# Side-chain chemistry at a nanobody interface with a YncE family protein

The site on this YncE family protein posed a problem of mixed chemistry. Built largely from β-strands, it placed nonpolar side chains and backbone hydrogen-bonding groups among charges of both signs, so a binder had to cover the nonpolar surface without leaving buried polar groups unpaired. All structures and binding outcomes described here were computational predictions, not measurements.

Target sequence: MIFYNAALKHLYVAVGNPGVIDIFDTEKLECIETVTTEAGAHTLAFDPSQNKVYAFLPQSHRAAAFIDQN

Starting nanobody (VHH): QVQLQESGGGLVQAGGSLRLSCAASGRTRGLNLMGWFRQAPGKEREFVAAIIWIEDSLKYVDSVKGRFTISRDNSKNTVYLEMNSLKPEDTAVYYCGADHLYYDDYGSEDAYHYWGQGTQVTVSS

Predicted starting complex, target first:
């Protein structure tokens, strides 16, 4: 699953194998952060008003979050 | 990557005080969760305290409530554990943990992907 944060110009990419969220800077065309999740974690939600990304963790069966910034 | 370095451990008599520091370096702007755990000899690592930076949400294990205070320094990406009224049962290696993600149950060590090397706290009777 992928979300674009136009305010920060960041792309969030959930990669279920190995279980990460890559944060991509779309102006520099580079991955600027890799957030560890769980194997099989594909599901995201994005709140642009808080720059907040939610992830579902299928092995732990819970939600996690992070707040992004420049 | 994030590196964590604990400091401030040592030997103190029962009833004394210590202040632990955990300094985060590297890609620290993305950290949302920092916490303290401890491991006594022959025991499993146990949760002590945690803070979610943006929400100013704090959590403590019951045995340290009223004695320990977790706090942060926004300008230095540093978290502190102020330990007062120390008891011999507080003797342990204290570890700082951190993560970009936070959960509703951030008292579990599974919530933390970055760890420091630990600092020894010894409380003599």
């Amino acid at each position: 699953m992928i979300f674009y944060n136009a305010a920060l110009k960041h792309l969030y990419v959930a990669v279920g194998n190995p279980g990460v969220i890559d944060i991509f800077d779309t102006e520099k065309l580079e991955c600027i952060e890799t957030v560890t999740t769980e194997a099989g974690a594909h599901t995201l939600a994005f709140d642009p008003s808080q720059n907040k990304v939610y992830a579902f963790l299928p092995q732990s069966h819970r939600a996690a979050a992070f707040i992004d910034q420049n | 990557q994030v590196q964590l370095q604990e400091s401030g451990g040592g030997l103190v008599q029962a009833g004394g005080s210590l202040r632990l520091s955990c300094a985060a370096s590297g890609r620290t702007r993305g950290l949302n969760l920092m916490g303290w755990f401890r491991q006594a000899p022959g025991k499993e690592r146990e949760f002590v305290a945690a803070i979610i930076w943006i929400e100013d949400s704090l959590k403590y294990v019951d045995s340290v409530k009223g004695r320990f205070t977790i706090s942060r320094d926004n300008s230095k990406n540093t978290v502190y554990l102020e330990m007062n009224s120390l008891k011999p049962e507080d003797t342990a290696v204290y570890y700082c943990g951190a993560d970009h993600l936070y959960y509703d149950d951030y008292g579990s060590e599974d919530a933390y992907h970055y760890w420091g090397q630990g600092t020894q706290v010894t409380v003599s009777s």

Numbering is sequential along each chain and follows no antibody scheme. Residues belong to the nanobody unless assigned to the target. Each mutant was made from, and compared with, the best design at that point, called the parent.

## 1. R29L, L101V and Y102L

In CDR1, Arg29 formed a salt bridge with target Asp68 and a hydrogen bond to the backbone of target Gln69. In CDR3, Leu101 lay against target Val35, Thr37, Ala64, Ala65 and Phe66, while Tyr102 hydrogen-bonded to target Lys52 and paired backbones with target Ala65. With R29L, L101V and Y102L, predicted affinity fell sharply. The mutant could not be placed reliably on the target, so its contacts were unknown. Lost polar groups and reduced bulk may both have contributed.

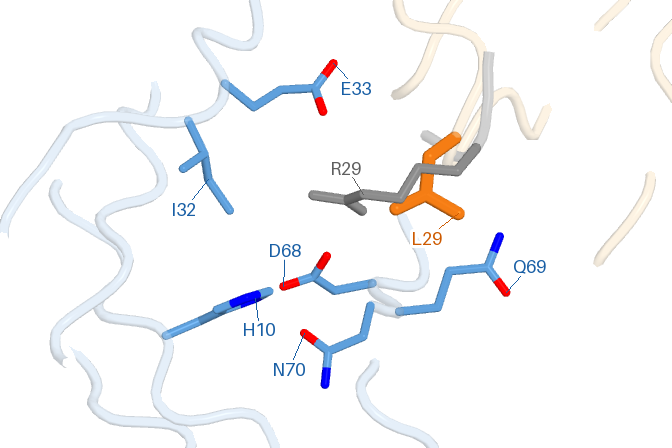
R29L laid onto the parent's pose near target Glu33, Asp68 and Gln69, with the old side chain gray, the new one orange and target residues blue. Throughout, dashed lines are the polar contacts of just the one model drawn; the text goes by what most predictions agree on, which may be fewer bonds.

## 2. R29N, N32V and Y103M

R29N replaced the partner of target Asp68. N32V changed a residue that touched target Phe66 and hydrogen-bonded to the backbone of target Ile67, and Y103M replaced a ring resting on target Leu57, Arg62 and Ala64. The mutant was predicted to bind far worse. Again no dependable binding geometry emerged, and the costs of removing a charge, an amide and a ring could not be separated.

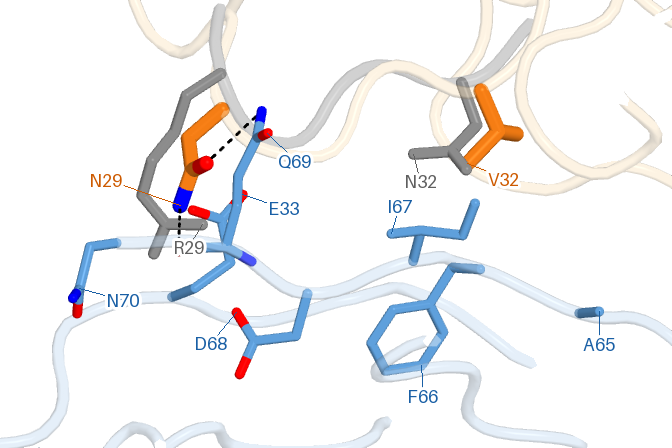
R29N and N32V near target Phe66, Ile67, Asp68 and Gln69.

## 3. N32Q

N32Q added one methylene to Asn32, which contacted target Phe66 and the backbone of target Ile67. Predicted affinity rose, and this mutant became the parent. Gln32 kept both interactions. Elsewhere, Ile54 gained contact with target Gln69, and His100 no longer leaned on target Glu33. The longer amide may have let the loops settle more favorably, although its own contacts did not explain the gain.

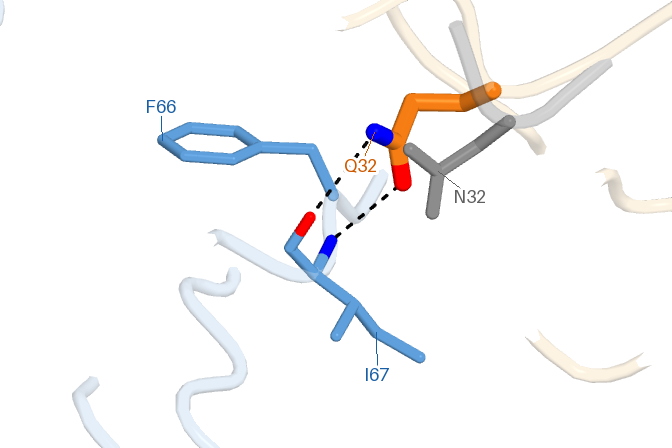
N32Q beside target Phe66 and Ile67.

## 4. H100R and D105E

His100 rested on target Val35, whereas Asp105 had no persistent partner. Together, H100R and D105E lowered predicted affinity. Arg100 formed a salt bridge with target Glu33, touched target Val35 and Phe66, and hydrogen-bonded to the backbone of target Ile67, while Glu105 paired with target Arg62. However, Gln32 lost its bond to that same backbone, Arg29 its salt bridge to target Asp68, and Ile54 its contact with target Gln69. The long arginine probably made its contacts at its neighbors' expense.

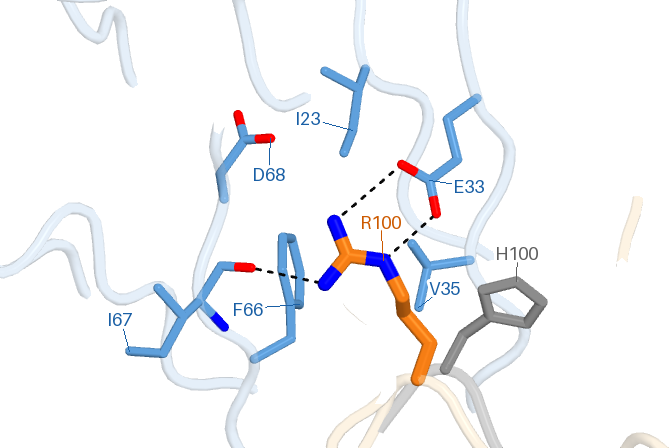
H100R among target Glu33, Val35, Phe66 and Ile67.

## 5. S108R

S108R placed a positive charge at a CDR3 position where serine made no lasting contact with the target. Predicted affinity was essentially unchanged, and the parent was retained. Arg108 lay near target Arg62, a like charge. A flexible, solvated side chain may have tolerated that proximity at little cost.

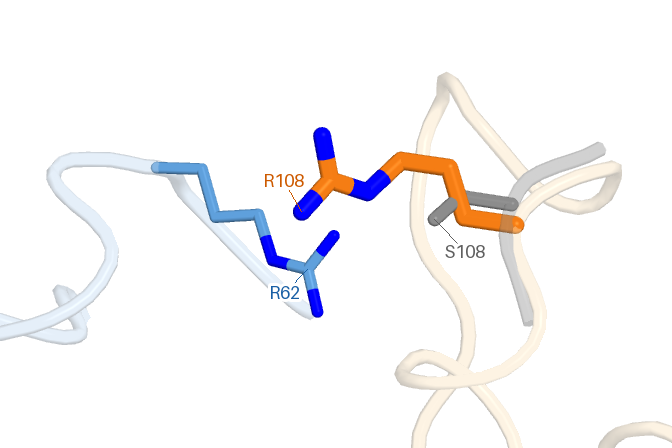
S108R near target Arg62.

## 6. H100R and Y103F

H100R replaced the histidine on target Val35, and Y103F removed the hydroxyl from the ring on target Leu57, Arg62 and Ala64. This mutant was predicted to bind much worse. Phe103 kept the tyrosine's partners, and Arg100 again reached target Glu33, Phe66 and Ile67. In CDR2, Ile54 and Glu55 lost contact with target Gln69 and Ile67, respectively. Two losses involving Arg100 suggested that it disturbed the surrounding interface, although it was never tested alone.

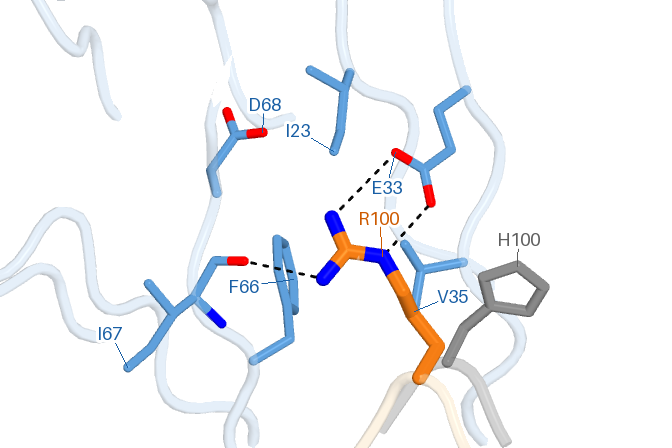
H100R beside target Glu33, Val35, Phe66 and Ile67.

## 7. Q32N, Y103F and D105E

Q32N shortened the amide beside target Phe66 and Ile67, Y103F altered the ring on target Leu57, Arg62 and Ala64, and D105E lengthened an unengaged acid. Predicted affinity fell. Asn32 kept the backbone hydrogen bond, but Phe103 no longer reached target Leu57, Glu105 found no stable partner, and Ile54 lost target Gln69. Reversal of the favorable N32Q mutation plausibly accounted for part of the decline.

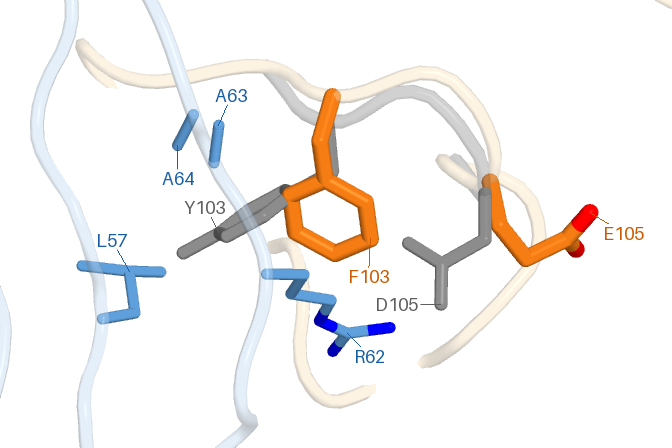
Y103F and D105E near target Leu57, Arg62 and Ala64.

## 8. Y103F, S108R and A111D

Y103F, S108R and A111D clustered around target Arg62, which Tyr103 lay against and Ala111 only grazed; Ser108 had no regular partner. The mutant was predicted to bind better, and all three mutations were carried forward. Asp111 formed a salt bridge with target Arg62, Phe103 added target Ala63 to the ring's contacts, and Arg108 touched target Arg62 despite their like charges. S108R alone had been neutral, so the new ion pair was a likely contributor, but its share was not isolated.

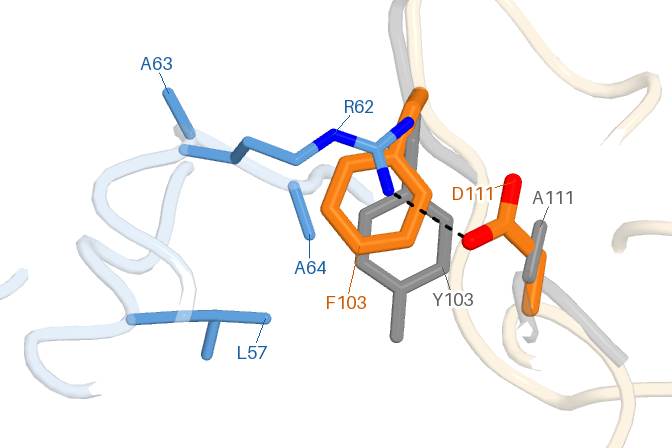
Y103F and A111D with target Leu57, Arg62, Ala63 and Ala64.

## 9. G30N

G30N added a side chain to CDR1 where Gly30 had only brushed target Glu33. The result was a fall in predicted affinity. Asn30 lay against target Glu33 and hydrogen-bonded to target Asp68, while Glu55 lost its salt bridge with target Lys52. The contacts gave no clear explanation. The loop may have depended on glycine's small size or backbone freedom.

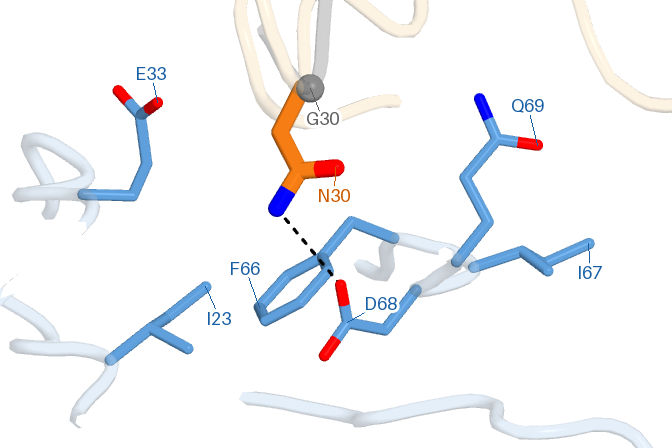
G30N near target Glu33 and Asp68.

## 10. Y102L

Tyr102 hydrogen-bonded to target Lys52, covered target Ala65 and Phe66, and paired backbones with that alanine. With Y102L alone, the nanobody was predicted to bind worse. Leu102 retained only the backbone bond. Glu55 also lost target Lys52, and Phe103 lost target Ala63. Main-chain pairing was apparently insufficient without the packing and hydrogen bonding of the phenol.

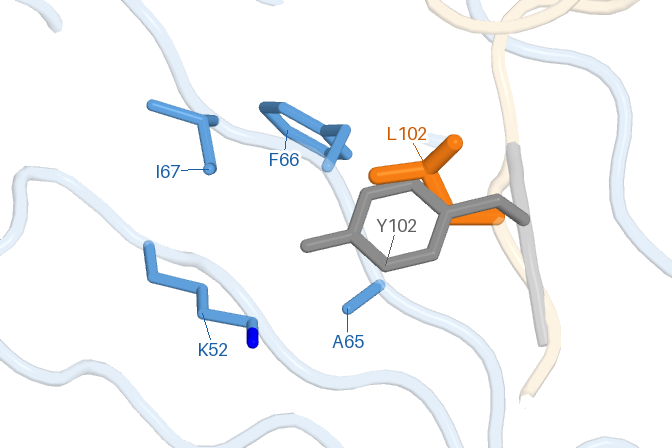
Y102L beside target Lys52, Ala65 and Phe66.

## 11. I54V

I54V trimmed one carbon from Ile54, which rested against target Ile67. Predicted affinity stayed about level, and the mutation was not kept. Val54 maintained the contact, suggesting that a smaller branched side chain served this nonpolar spot equally well.

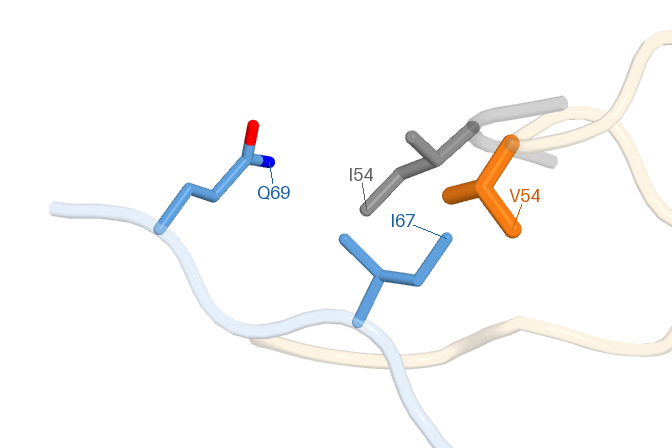
I54V near target Ile67 and Gln69.

## 12. G30Y, Y102S and F103G

G30Y enlarged the glycine near target Glu33. Y102S removed the ring beside target Lys52, Ala65 and Phe66, and F103G removed the one covering target Leu57 and Arg62 through Ala64. Predicted affinity fell steeply. Tyr30 reached target Ile23, Glu33 and Asp68, and Arg27 gained a salt bridge with target Glu33. However, Ser102 kept only its backbone bond, and Gly103 scarcely met the target. The new CDR1 contacts apparently could not replace two CDR3 rings, and losing Gly30 may itself have been costly.

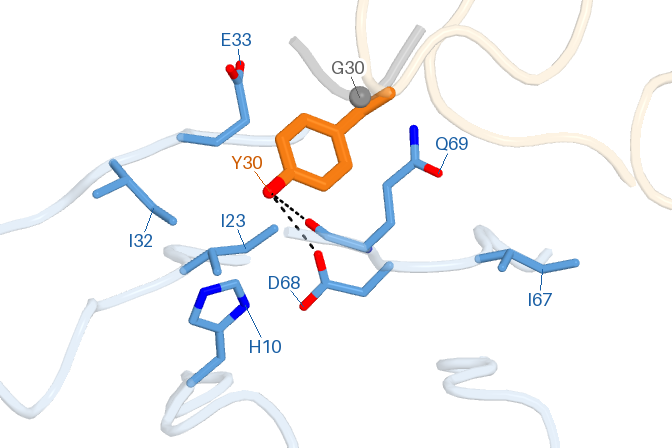
G30Y among target Ile23, Glu33 and Asp68.

## 13. L101F and Y102F

L101F enlarged the leucine seated on target Val35, Thr37, Ala64 and Phe66, while Y102F deleted the hydroxyl from the partner of target Lys52. The mutant was predicted to bind far worse. Phe101 additionally reached target Ile21, Ala55 and Ala65. Phe102 packed broadly but made no hydrogen bond to target Lys52, which also lost its salt bridge with Glu55. Crowding at position 101, the missing hydroxyl or both may have outweighed the wider contact.

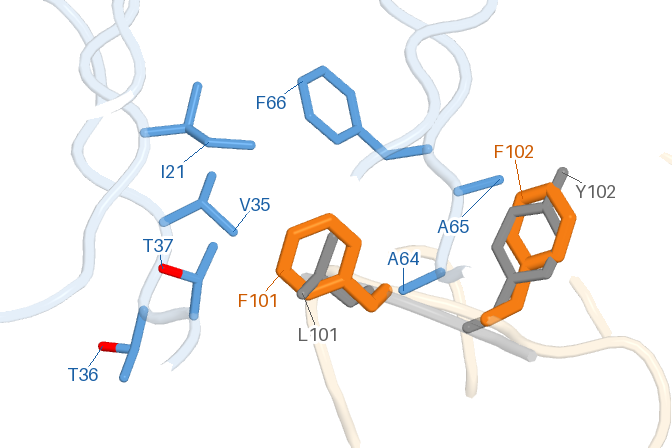
L101F and Y102F with target Ile21, Val35, Thr37, Ala65 and Phe66.

## 14. D111K

D111K reversed the charge of Asp111, the salt-bridge partner of target Arg62. This single mutation caused a large fall in predicted affinity. Lys111 engaged target Glu38 and Ser60 instead, and Phe103 lost contact with target Leu57, Arg62 and Ala63. The original ion pair had probably helped hold CDR3 against this patch, a role that a salt bridge elsewhere did not fill.

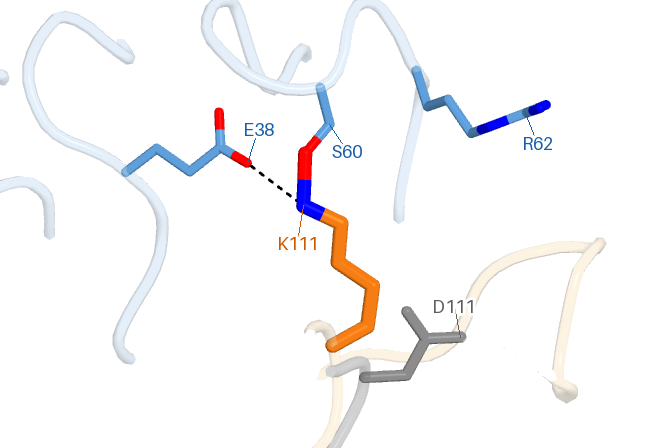
D111K with target Glu38, Ser60 and Arg62.

## 15. R27G, I54S and Y102E

Arg27 lightly touched target Ile32, Ile54 lay on target Ile67, and Tyr102 engaged target Lys52, Ala65 and Phe66. Combining R27G, I54S and Y102E gave much worse predicted binding. Gly27 had no lasting contact, and Ser54 stayed on target Ile67. Glu102 kept the backbone pairing and formed a salt bridge with target Lys52, but lost target Phe66. A complementary charge seemed a poor substitute for the ring, although the other mutations may have shared responsibility.

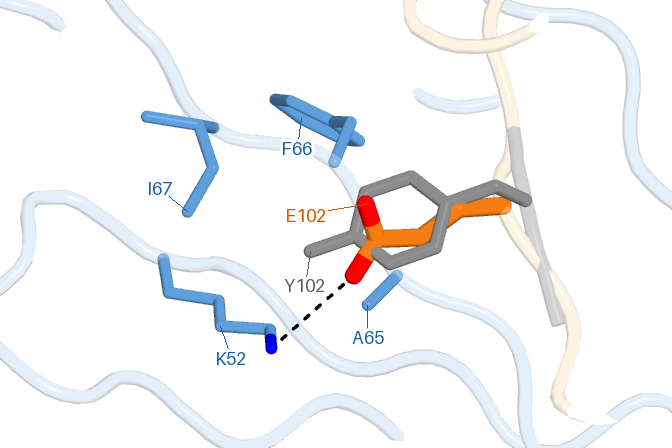
Y102E beside target Lys52, Ala65 and Phe66.

## 16. L101M

L101M put an unbranched side chain in place of the leucine on target Val35, Thr37, Ala64 and Phe66. The mutant was predicted to bind about as well as the parent, which was retained. Met101 gave up target Phe66 and gained target Leu57 and Ala65. This patch appeared to accept a flexible nonpolar residue of similar size.

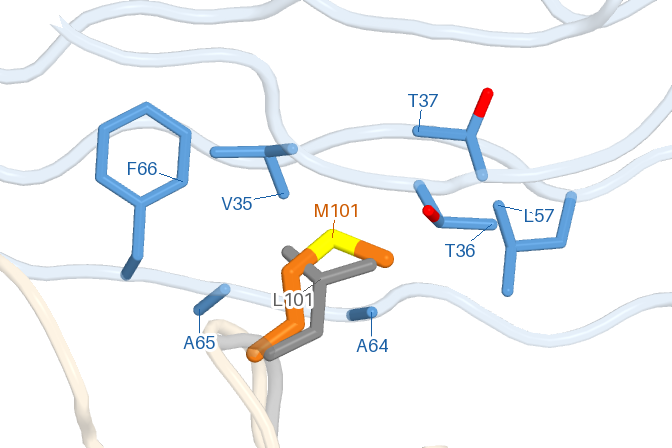
L101M among target Val35, Thr37, Leu57 and Ala64.

## 17. I52L and H100Q

I52L changed a CDR2 residue with no sustained target contact. H100Q replaced a histidine that, in this parent, hydrogen-bonded to target Glu33 and touched target Val35. Predicted affinity rose, and both mutations entered the parent. Gln100 preserved those interactions and added a hydrogen bond to the backbone of target Thr34, while Arg27 gained one to the backbone of target Ile32. The gain came although Glu55 lost target Lys52 and His113 lost target Thr36. The amide probably suited this strand, but an indirect effect of Leu52, still without a target partner, could not be excluded.

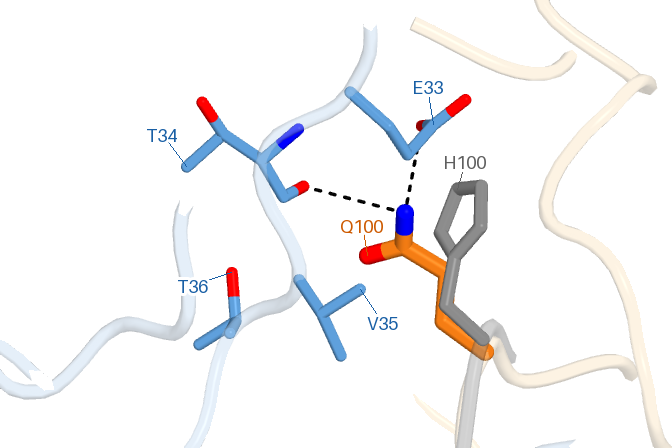
H100Q beside target Glu33, Thr34 and Val35.

## 18. I54V and Y102Q

I54V shortened a residue now touching target Ile67 and Gln69, and Y102Q replaced the tyrosine bonded to target Lys52 and Ala65. A large drop in predicted affinity followed. Val54 kept only target Ile67. Gln102 held target Ala65 but missed the lysine, and Leu101 lost target Phe66. Because I54V had been neutral in the previous parent, loss of the tyrosine was the likelier cause.

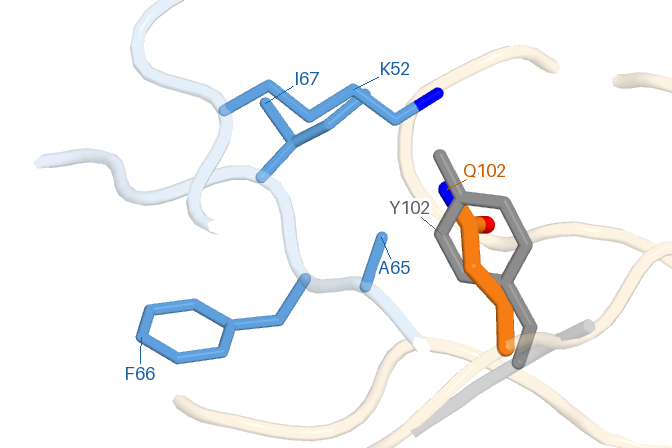
Y102Q near target Lys52, Ala65 and Phe66.

## 19. R29L, Y102F and D111F

Arg29 formed salt bridges with target Glu33 and Asp68, Tyr102 hydrogen-bonded to target Lys52, and Asp111 paired with target Arg62. With R29L, Y102F and D111F, the mutant was predicted to bind far worse. Leu29 merely skimmed target Glu33, while Phe102 and Phe111 lay against their predecessors' charged partners. Nonpolar contact apparently did not compensate for the lost polar bonds, although no single mutation could be blamed.

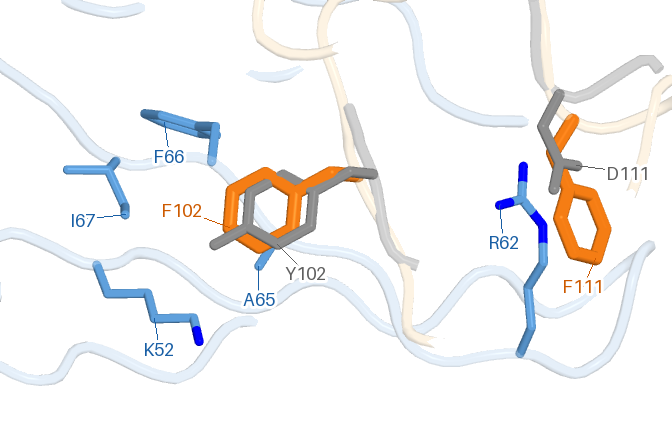
Y102F and D111F with target Lys52, Arg62, Ala65 and Phe66.

## The final design and the target's preferences

Mutant 17 was the best design overall. It carried N32Q, I52L, H100Q, Y103F, S108R and A111D, had a confidently modelled interface, and was predicted to bind far better than the starting nanobody.

Final sequence: QVQLQESGGGLVQAGGSLRLSCAASGRTRGLQLMGWFRQAPGKEREFVAAILWIEDSLKYVDSVKGRFTISRDNSKNTVYLEMNSLKPEDTAVYYCGADQLYFDDYGREDDYHYWGQGTQVTVSS

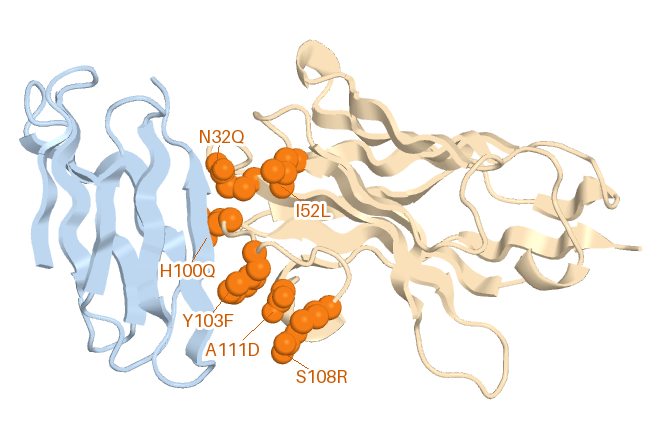
The final complex, with the target pale blue, the nanobody pale orange and side chains that differ from the start as orange spheres.

The predictions favored a nonpolar CDR3 core secured by specific polar bonds. Position 101 suited leucine or methionine against target Val35, Thr37 and Ala64, and position 103 an aromatic ring over target Leu57 and Arg62. Single mutations gave the clearest support for tyrosine at 102, bonded to target Lys52 and Ala65, and for an acid rather than a base at 111, facing target Arg62.

Around this core, the predictions favored glutamine at 32 and, less certainly, at 100, each reaching the target backbone. Arg29 complemented target Glu33 and Asp68, although it was never changed alone. Glycine was preferred at 30, whereas position 54 accepted isoleucine or valine and position 108 serine or arginine.

The changes to avoid were replacement of Tyr102, charge reversal at 111 and added bulk at 30. On evidence from combined mutants only, the predictions also disfavored arginine at 100, valine or phenylalanine at 101, and nonpolar replacements for the salt-bridging residues. Added contacts often accompanied lower predicted affinity when established ones were lost.